# A nanobody against an E. coli tail fiber assembly protein

The nanobody in this study covered a patch of an Escherichia coli tail fiber assembly protein where a short helix follows a beta strand. Aromatic and aliphatic side chains make up much of this surface, with glutamates around its edges.

Target: MQKYIFSADKNAFFPVELKIAYQESGEWPDDGIEIDDTVAAEFMKEAPEGKYRGVIDGMPAWIDIPPPTHEEQIAAAMRNKLLQP

Starting nanobody: QVQLVESGGGLVQAGGSLRLSCAASGSTSSINVVGWYRQAPGKERELVAAIFSRSGKTYYADSVKGRFTISRDNAKNTVYLQMNSLKPEDTAVYYCAAHVPISGYLYWGQGTQVTVSS

A model of the two together, with the target as the first chain:
Amino acid sequence: MQKYIFSADKNAFFPVELKIAYQESGEWPDDGIEIDDTVAAEFMKEAPEGKYRGVIDGMPAWIDIPPPTHEEQIAAAMRNKLLQP
Amino acid sequence: QVQLVESGGGLVQAGGSLRLSCAASGSTSSINVVGWYRQAPGKERELVAAIFSRSGKTYYADSVKGRFTISRDNAKNTVYLQMNSLKPEDTAVYYCAAHVPISGYLYWGQGTQVTVSS
């Protein structure tokens, strides 16, 4: 439906439907690239579990979120495992 | 996540005025621009006006320049569209939309009907 450009510098998508307004304001990204509709749909949706959107080689990509630290795991286990053997 | 609610539409005679409101809630600090669009039956949706959050800069379509004014009340998280000298061809459903560049989404309200009778 809507076409987008992606700015790697901003890690952000900009709809072409707003291009005229963005250009008049001076806020249209200089580094924007046209992206395929399927790429836009994939990387604009809610990130898969355990991932966040980052930038690899100028393109959006899903990147693994580091696992919780030992301290975070212990805190969660204490809340939950007080009721478990 | 951003929710938008439009209000202020109605029936008005040609030459009259209306003021539309677009109230935003949720993660409103992420909004970079709010735009008003309109869509008449059988026509494509068109961007009518836009206002940018940081700069305050505005955009107007040629068909409404000099008649419509977009403004923002940051305390109320509300964007207004003052429509003066209304014409029958301004008849449409008016939608506000907010663009959040980091998510990429253009969030939409449900629309408010504006009918201008001759």

Residues are numbered sequentially along each chain, not by an antibody scheme. The structures and all effects on binding came from computational prediction, and none was measured.

In the starting model, the binder's CDR1, CDR2 and part of its framework met the target helix, E17 to S25. CDR3 ran beside the target's F13 and F14 and reached M44 and R53. Each mutant was compared with the reference, meaning the best design up to that point.

## The helix face and the CDR3 loop

The first mutant combined V33T and F52Y, and was predicted to bind far worse. The binder's V33, in CDR1, had rested against the target's Y22, while F52, in CDR2, covered the target's A21, Y22, S25 and E27. Both edits put a hydroxyl into a nonpolar contact, which may have been costly, but the mutant had no reliable pose to show how.

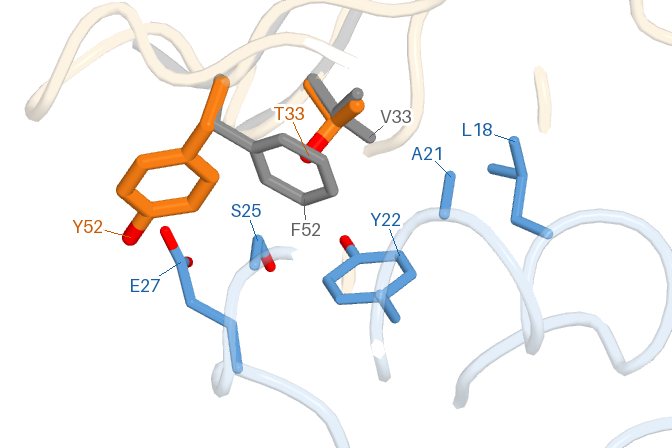
V33T and F52Y, laid onto the earlier pose near the target's A21, Y22, S25 and E27, with old side chains in gray, new ones in orange and target residues in blue. Throughout, dashed lines are the polar contacts of just the one model drawn; a bond that most other predictions lack is treated as absent in the text.

I102K, in CDR3, left predicted affinity about the same. Isoleucine and lysine both hydrogen-bonded to the target's R53 through their backbone, a contact that needs no particular side chain. The starting design remained the reference.

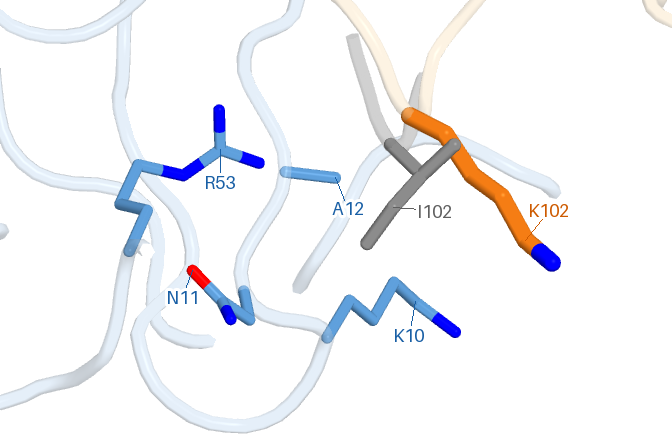
I102K beside the target's K10, N11, A12 and R53.

With G104A, predicted affinity decreased. This CDR3 glycine had only grazed the target's Y4, F13 and M44, and the mutant could not be placed with confidence. Perhaps a methyl group did not fit, or the loop needed a backbone shape that favors glycine.

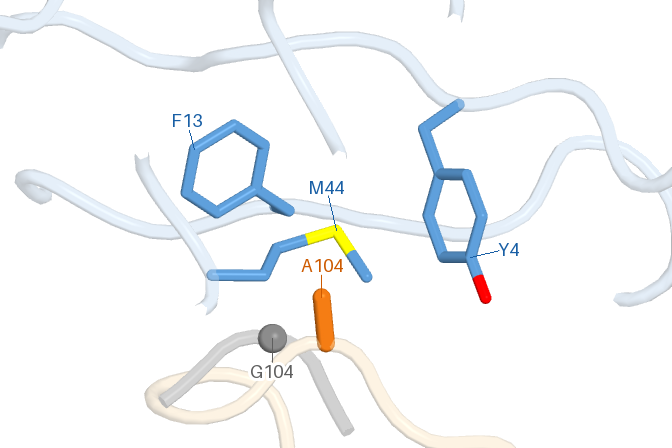
G104A near the target's Y4, F13 and M44.

Pairing F52I with L106H was predicted to destabilize the complex greatly. One edit removed the flat ring covering the target helix, and the other put a polar ring in CDR3, where leucine had brushed the target's Q2 and L18. No dependable pose emerged, and the blame could not be divided.

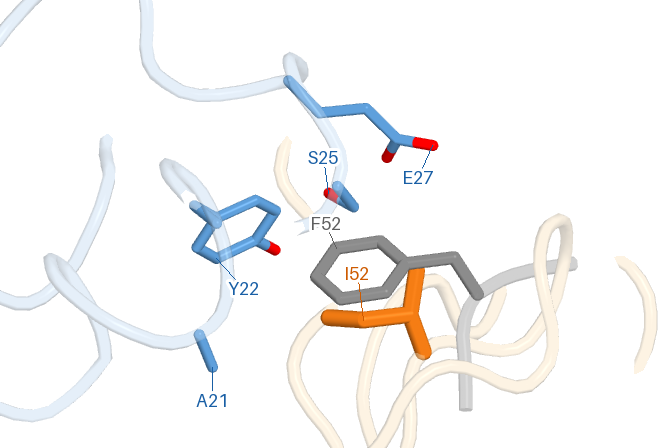
F52I with the target's A21, Y22, S25 and E27.

## CDR3 and the surface around F13 and P15

S103V was predicted to bind better and became the reference. Like the serine, the valine made only glancing contact with the target's F13 and M44, but farther along the loop the binder's L106 now settled against the target's P15 and L18. Valine restricts backbone motion, so it may have helped by shaping CDR3.

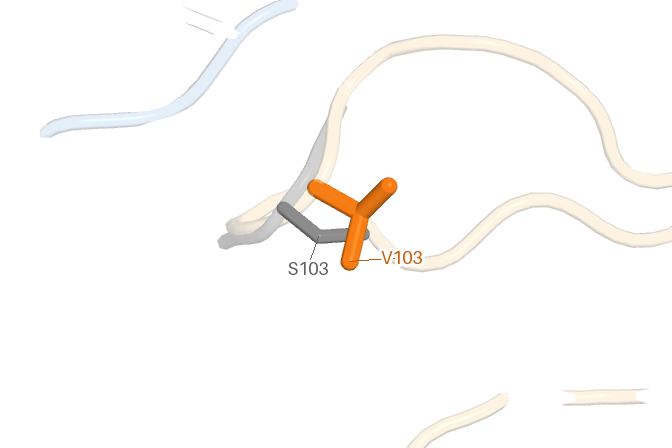
S103V, with no target residue close enough to be drawn.

Predicted affinity fell sharply with V103G. Glycine still skimmed the target's F13 and M44, and now R53 too. The binder's Y105 gained a hydrogen bond to the backbone of the target's M44, but L106 lost the target's L18. A more flexible loop would be consistent with that loss.

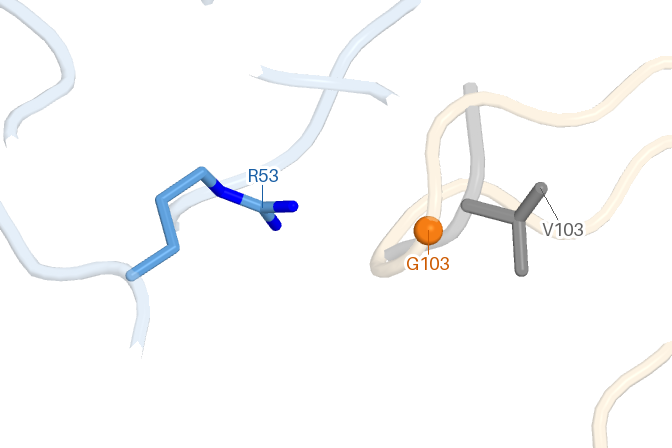
V103G near the target's R53.

V103R, at the same position, was predicted to bind worse. Arginine formed a hydrogen bond to the backbone of the target's M44, which valine had not. The contacts did not explain the decline, though a long, charged side chain may support the loop less well than a compact one.

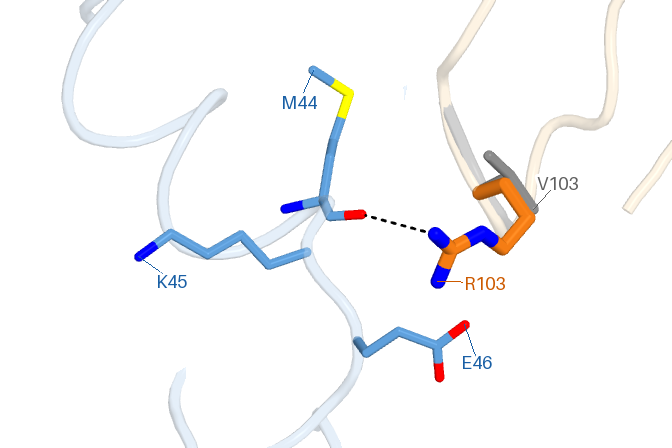
V103R beside the target's M44, K45 and E46.

For L106I, the prediction was a much less stable complex. Leucine had lain against the target's P15 and L18, whereas isoleucine kept only P15. The two are equally large and similarly hydrophobic, but isoleucine branches closer to the backbone, so shape probably mattered.

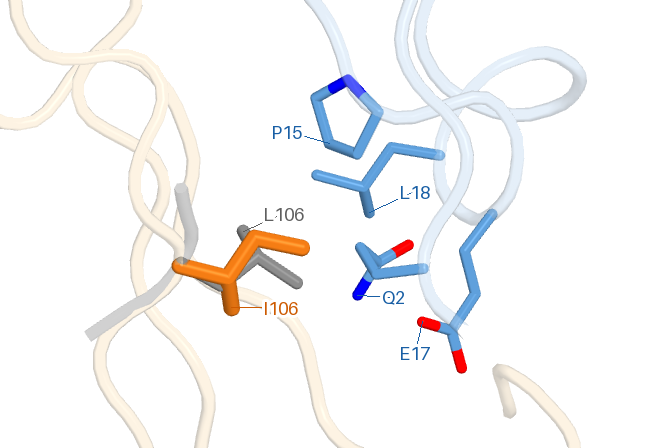
L106I among the target's Q2, P15, E17 and L18.

The mutant carrying Y59I and P101A was predicted to bind far worse. In CDR2, Y59 had spanned the target's I20, A21 and E24. In CDR3, P101 had leaned on the target's F14 and shared a backbone hydrogen bond with F13. The mutant's pose was too uncertain to show which replacement mattered more.

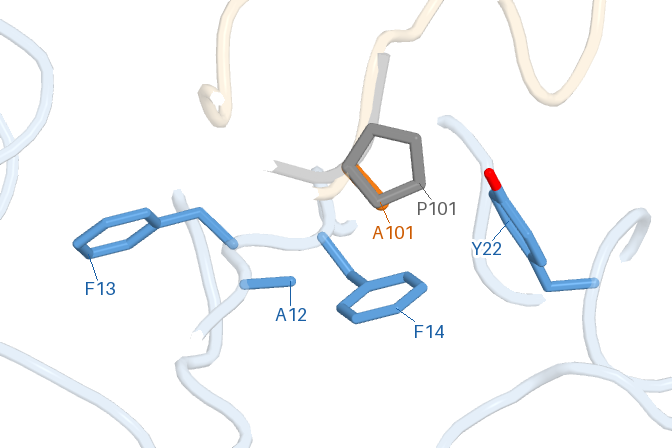
P101A near the target's A12, F13, F14 and Y22.

I102K, tried again with V103 in place, increased predicted affinity and joined the reference. Isoleucine had been touching the target's N11. Lysine instead hydrogen-bonded to the backbone of the target's K10 while keeping the backbone bond to R53, and the binder's L106 gained contact with the target's E17. Since the same edit had been neutral earlier, the neighboring valine may have positioned the lysine to reach its partner.

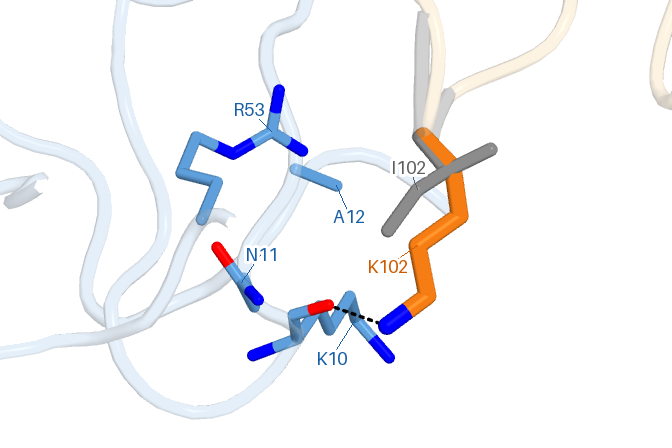
I102K in the V103 background, with the target's K10, N11, A12 and R53.

## CDR2 and the sides of the patch

Y59F made no real difference to predicted binding and was not kept. Phenylalanine covered the target's I20, A21 and E24 just as tyrosine had, although the binder's L106 slipped off the target's E17. The hydroxyl apparently contributed little.

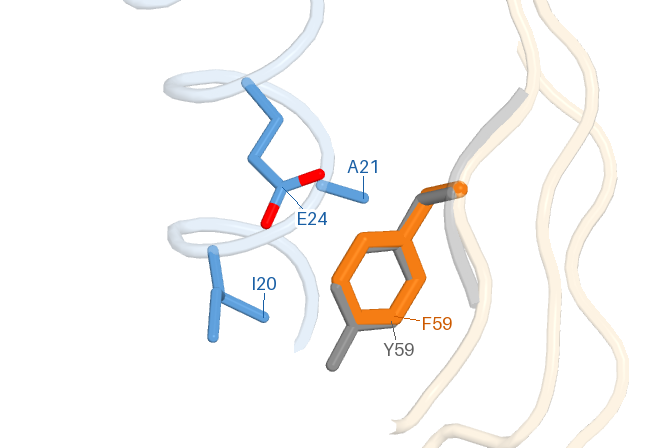
Y59F against the target's I20, A21 and E24.

On its own, F52Y was predicted to destabilize the complex severely. Tyrosine gained a hydrogen bond to the target's E27 but lost contact with A21, and the binder's N32 lost its own hydrogen bond to E27. The hydroxyl may have drawn the ring out of its seat and displaced an existing partner. This edit alone could have accounted for the first mutant's result, leaving the effect of V33T unknown.

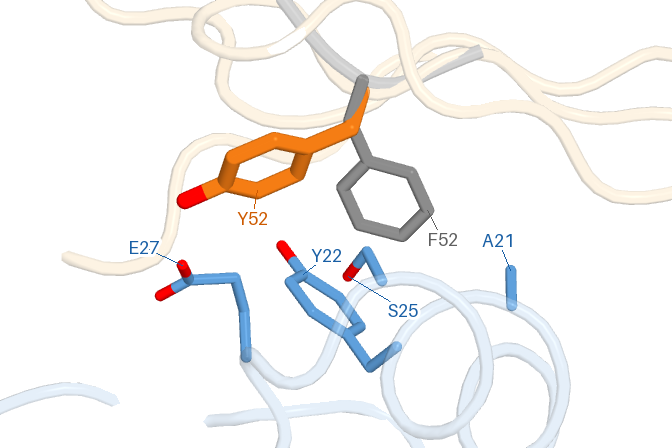
F52Y with the target's A21, Y22, S25 and E27.

S55R together with Y105I brought a large drop in predicted affinity. S55, in CDR2, had been at the fringe of the target's E27, and arginine found no lasting partner despite that nearby negative charge. Isoleucine at 105 still met the target's M44. Elsewhere, the binder's F52 lost the target's E27, and K57 lost its hydrogen bond to the backbone of the target's S25. That suggested a disturbed CDR2, though neither edit was tested alone.

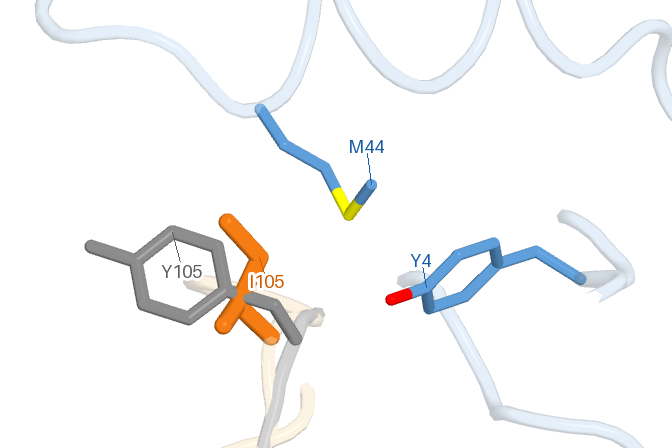
Y105I near the target's Y4 and M44.

A mutant with S55G and L106K was predicted to bind much worse. Glycine made no steady contact, and lysine abandoned the target's P15, E17 and L18 to linger near M44 and E46. The binder's framework residue R45 lost its salt bridge to the target's E17, where Y37 gained a hydrogen bond, and F52 lost the target's E27. A charge probably suited leucine's largely nonpolar site poorly, but S55G may have contributed.

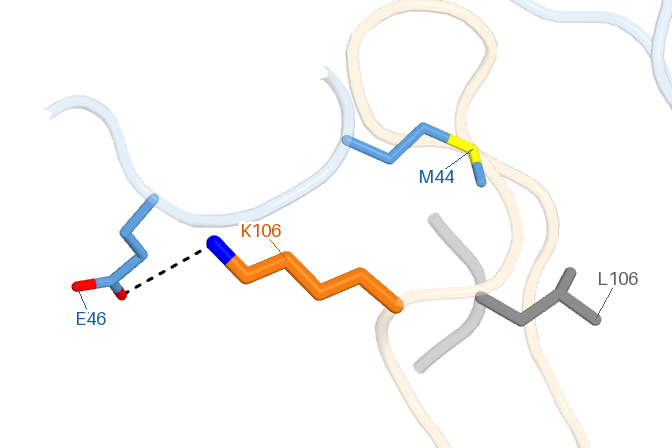
L106K near the target's M44 and E46, with the old binder laid onto the new pose.

## Contacts along the strand, the helix and M44

Predicted affinity decreased steeply with P101G, and no trustworthy pose was found. Proline had fitted against the target's F14 while its backbone bonded to F13. Glycine could in principle make that bond, but it offers neither a ring nor rigidity. The earlier mutant containing P101A fitted this reading too.

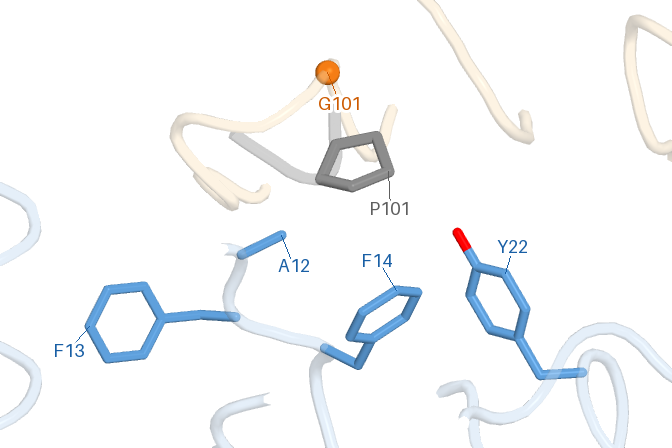
P101G beside the target's A12, F13, F14 and Y22.

N32A combined with Y59H was predicted to stabilize the complex, and both edits entered the reference. In CDR1, alanine gave up asparagine's hydrogen bonds to the target's Y22 and E27, staying only faintly in touch with Y22. Histidine at 59 let go of the target's I20, kept A21 and hydrogen-bonded to E24. The binder's Y37 gained a hydrogen bond to the target's E17, while K57 lost its bond to the target's S25 and L106 lost the target's E17 and L18. The new bonds to glutamates may have outweighed these losses, but neither edit could be credited separately.

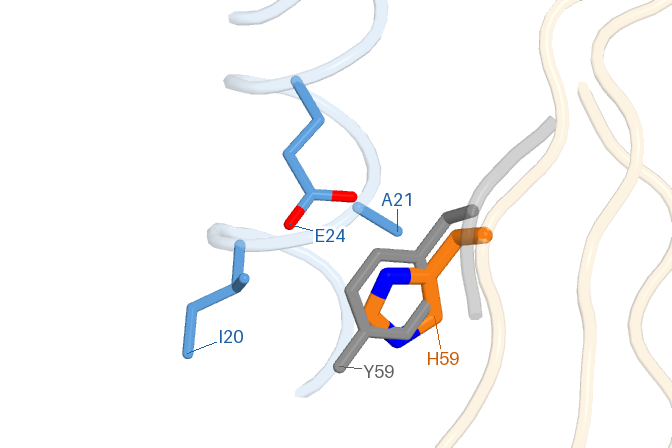
Y59H with the target's I20, A21 and E24.

The pair V103I and Y105D was predicted to bind far worse. Isoleucine, much like valine, stayed at the margin of the target's F13 and M44, and also neared R53. Aspartate traded tyrosine's contact with the target's M44 for a hydrogen bond to Y4, and the binder's Y37 lost its bond to the target's E17. Replacing a ring beside methionine with a small charged group seemed the likelier cause, although the edits were not separated.

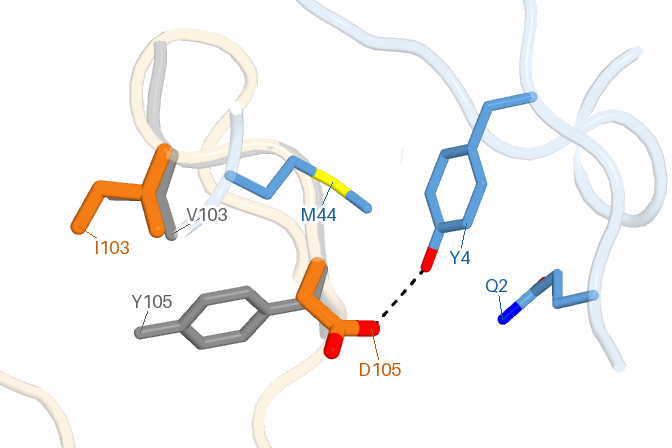
V103I and Y105D near the target's Q2, Y4 and M44.

## What this target wants from a binder

The best design carried N32A, Y59H, I102K and S103V. It had a confidently modelled interface and was predicted to bind far better than the starting nanobody.

Final nanobody: QVQLVESGGGLVQAGGSLRLSCAASGSTSSIAVVGWYRQAPGKERELVAAIFSRSGKTHYADSVKGRFTISRDNAKNTVYLQMNSLKPEDTAVYYCAAHVPKVGYLYWGQGTQVTVSS

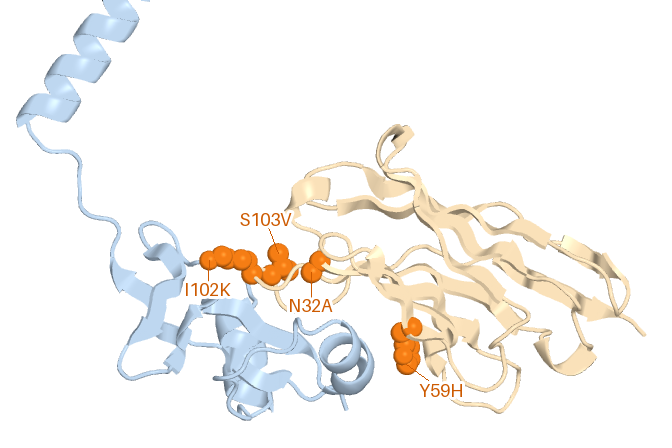
The final complex, with the target in pale blue, the binder in pale orange and the side chains that differ from the start as orange spheres.

Over the target helix, the predictions favored a nonpolar aromatic ring, the binder's F52, across the target's A21, Y22 and S25. Around it, the binder's V33, L47 and K57 met the target's Y22, L18 and S25 respectively. Hydrogen bond donors suited the bordering glutamates, with the binder's Y37 at E17 and H59, favored in combination with A32, at E24.

Along the strand, the binder's H99 hydrogen-bonded to the target's Y22 and the backbone of F13 while contacting F14, P15 and L18, though it was never edited. The rest of CDR3 did best with a rigid proline at 101, a lysine at 102 reaching the target's backbone, a compact valine at 103 and glycine at 104. Tyrosine at 105, against the target's M44, was replaced only in paired edits, each predicted to bind far worse. Leucine was preferred at 106, although it was not among the main contacts of the final model.

The predictions argued against a hydroxyl on the ring at 52, glycine at 101 or 103, arginine at 103, and probably charges at 105 or 106. A new hydrogen bond was no guarantee of better predicted binding, especially when it came at the cost of a nonpolar contact.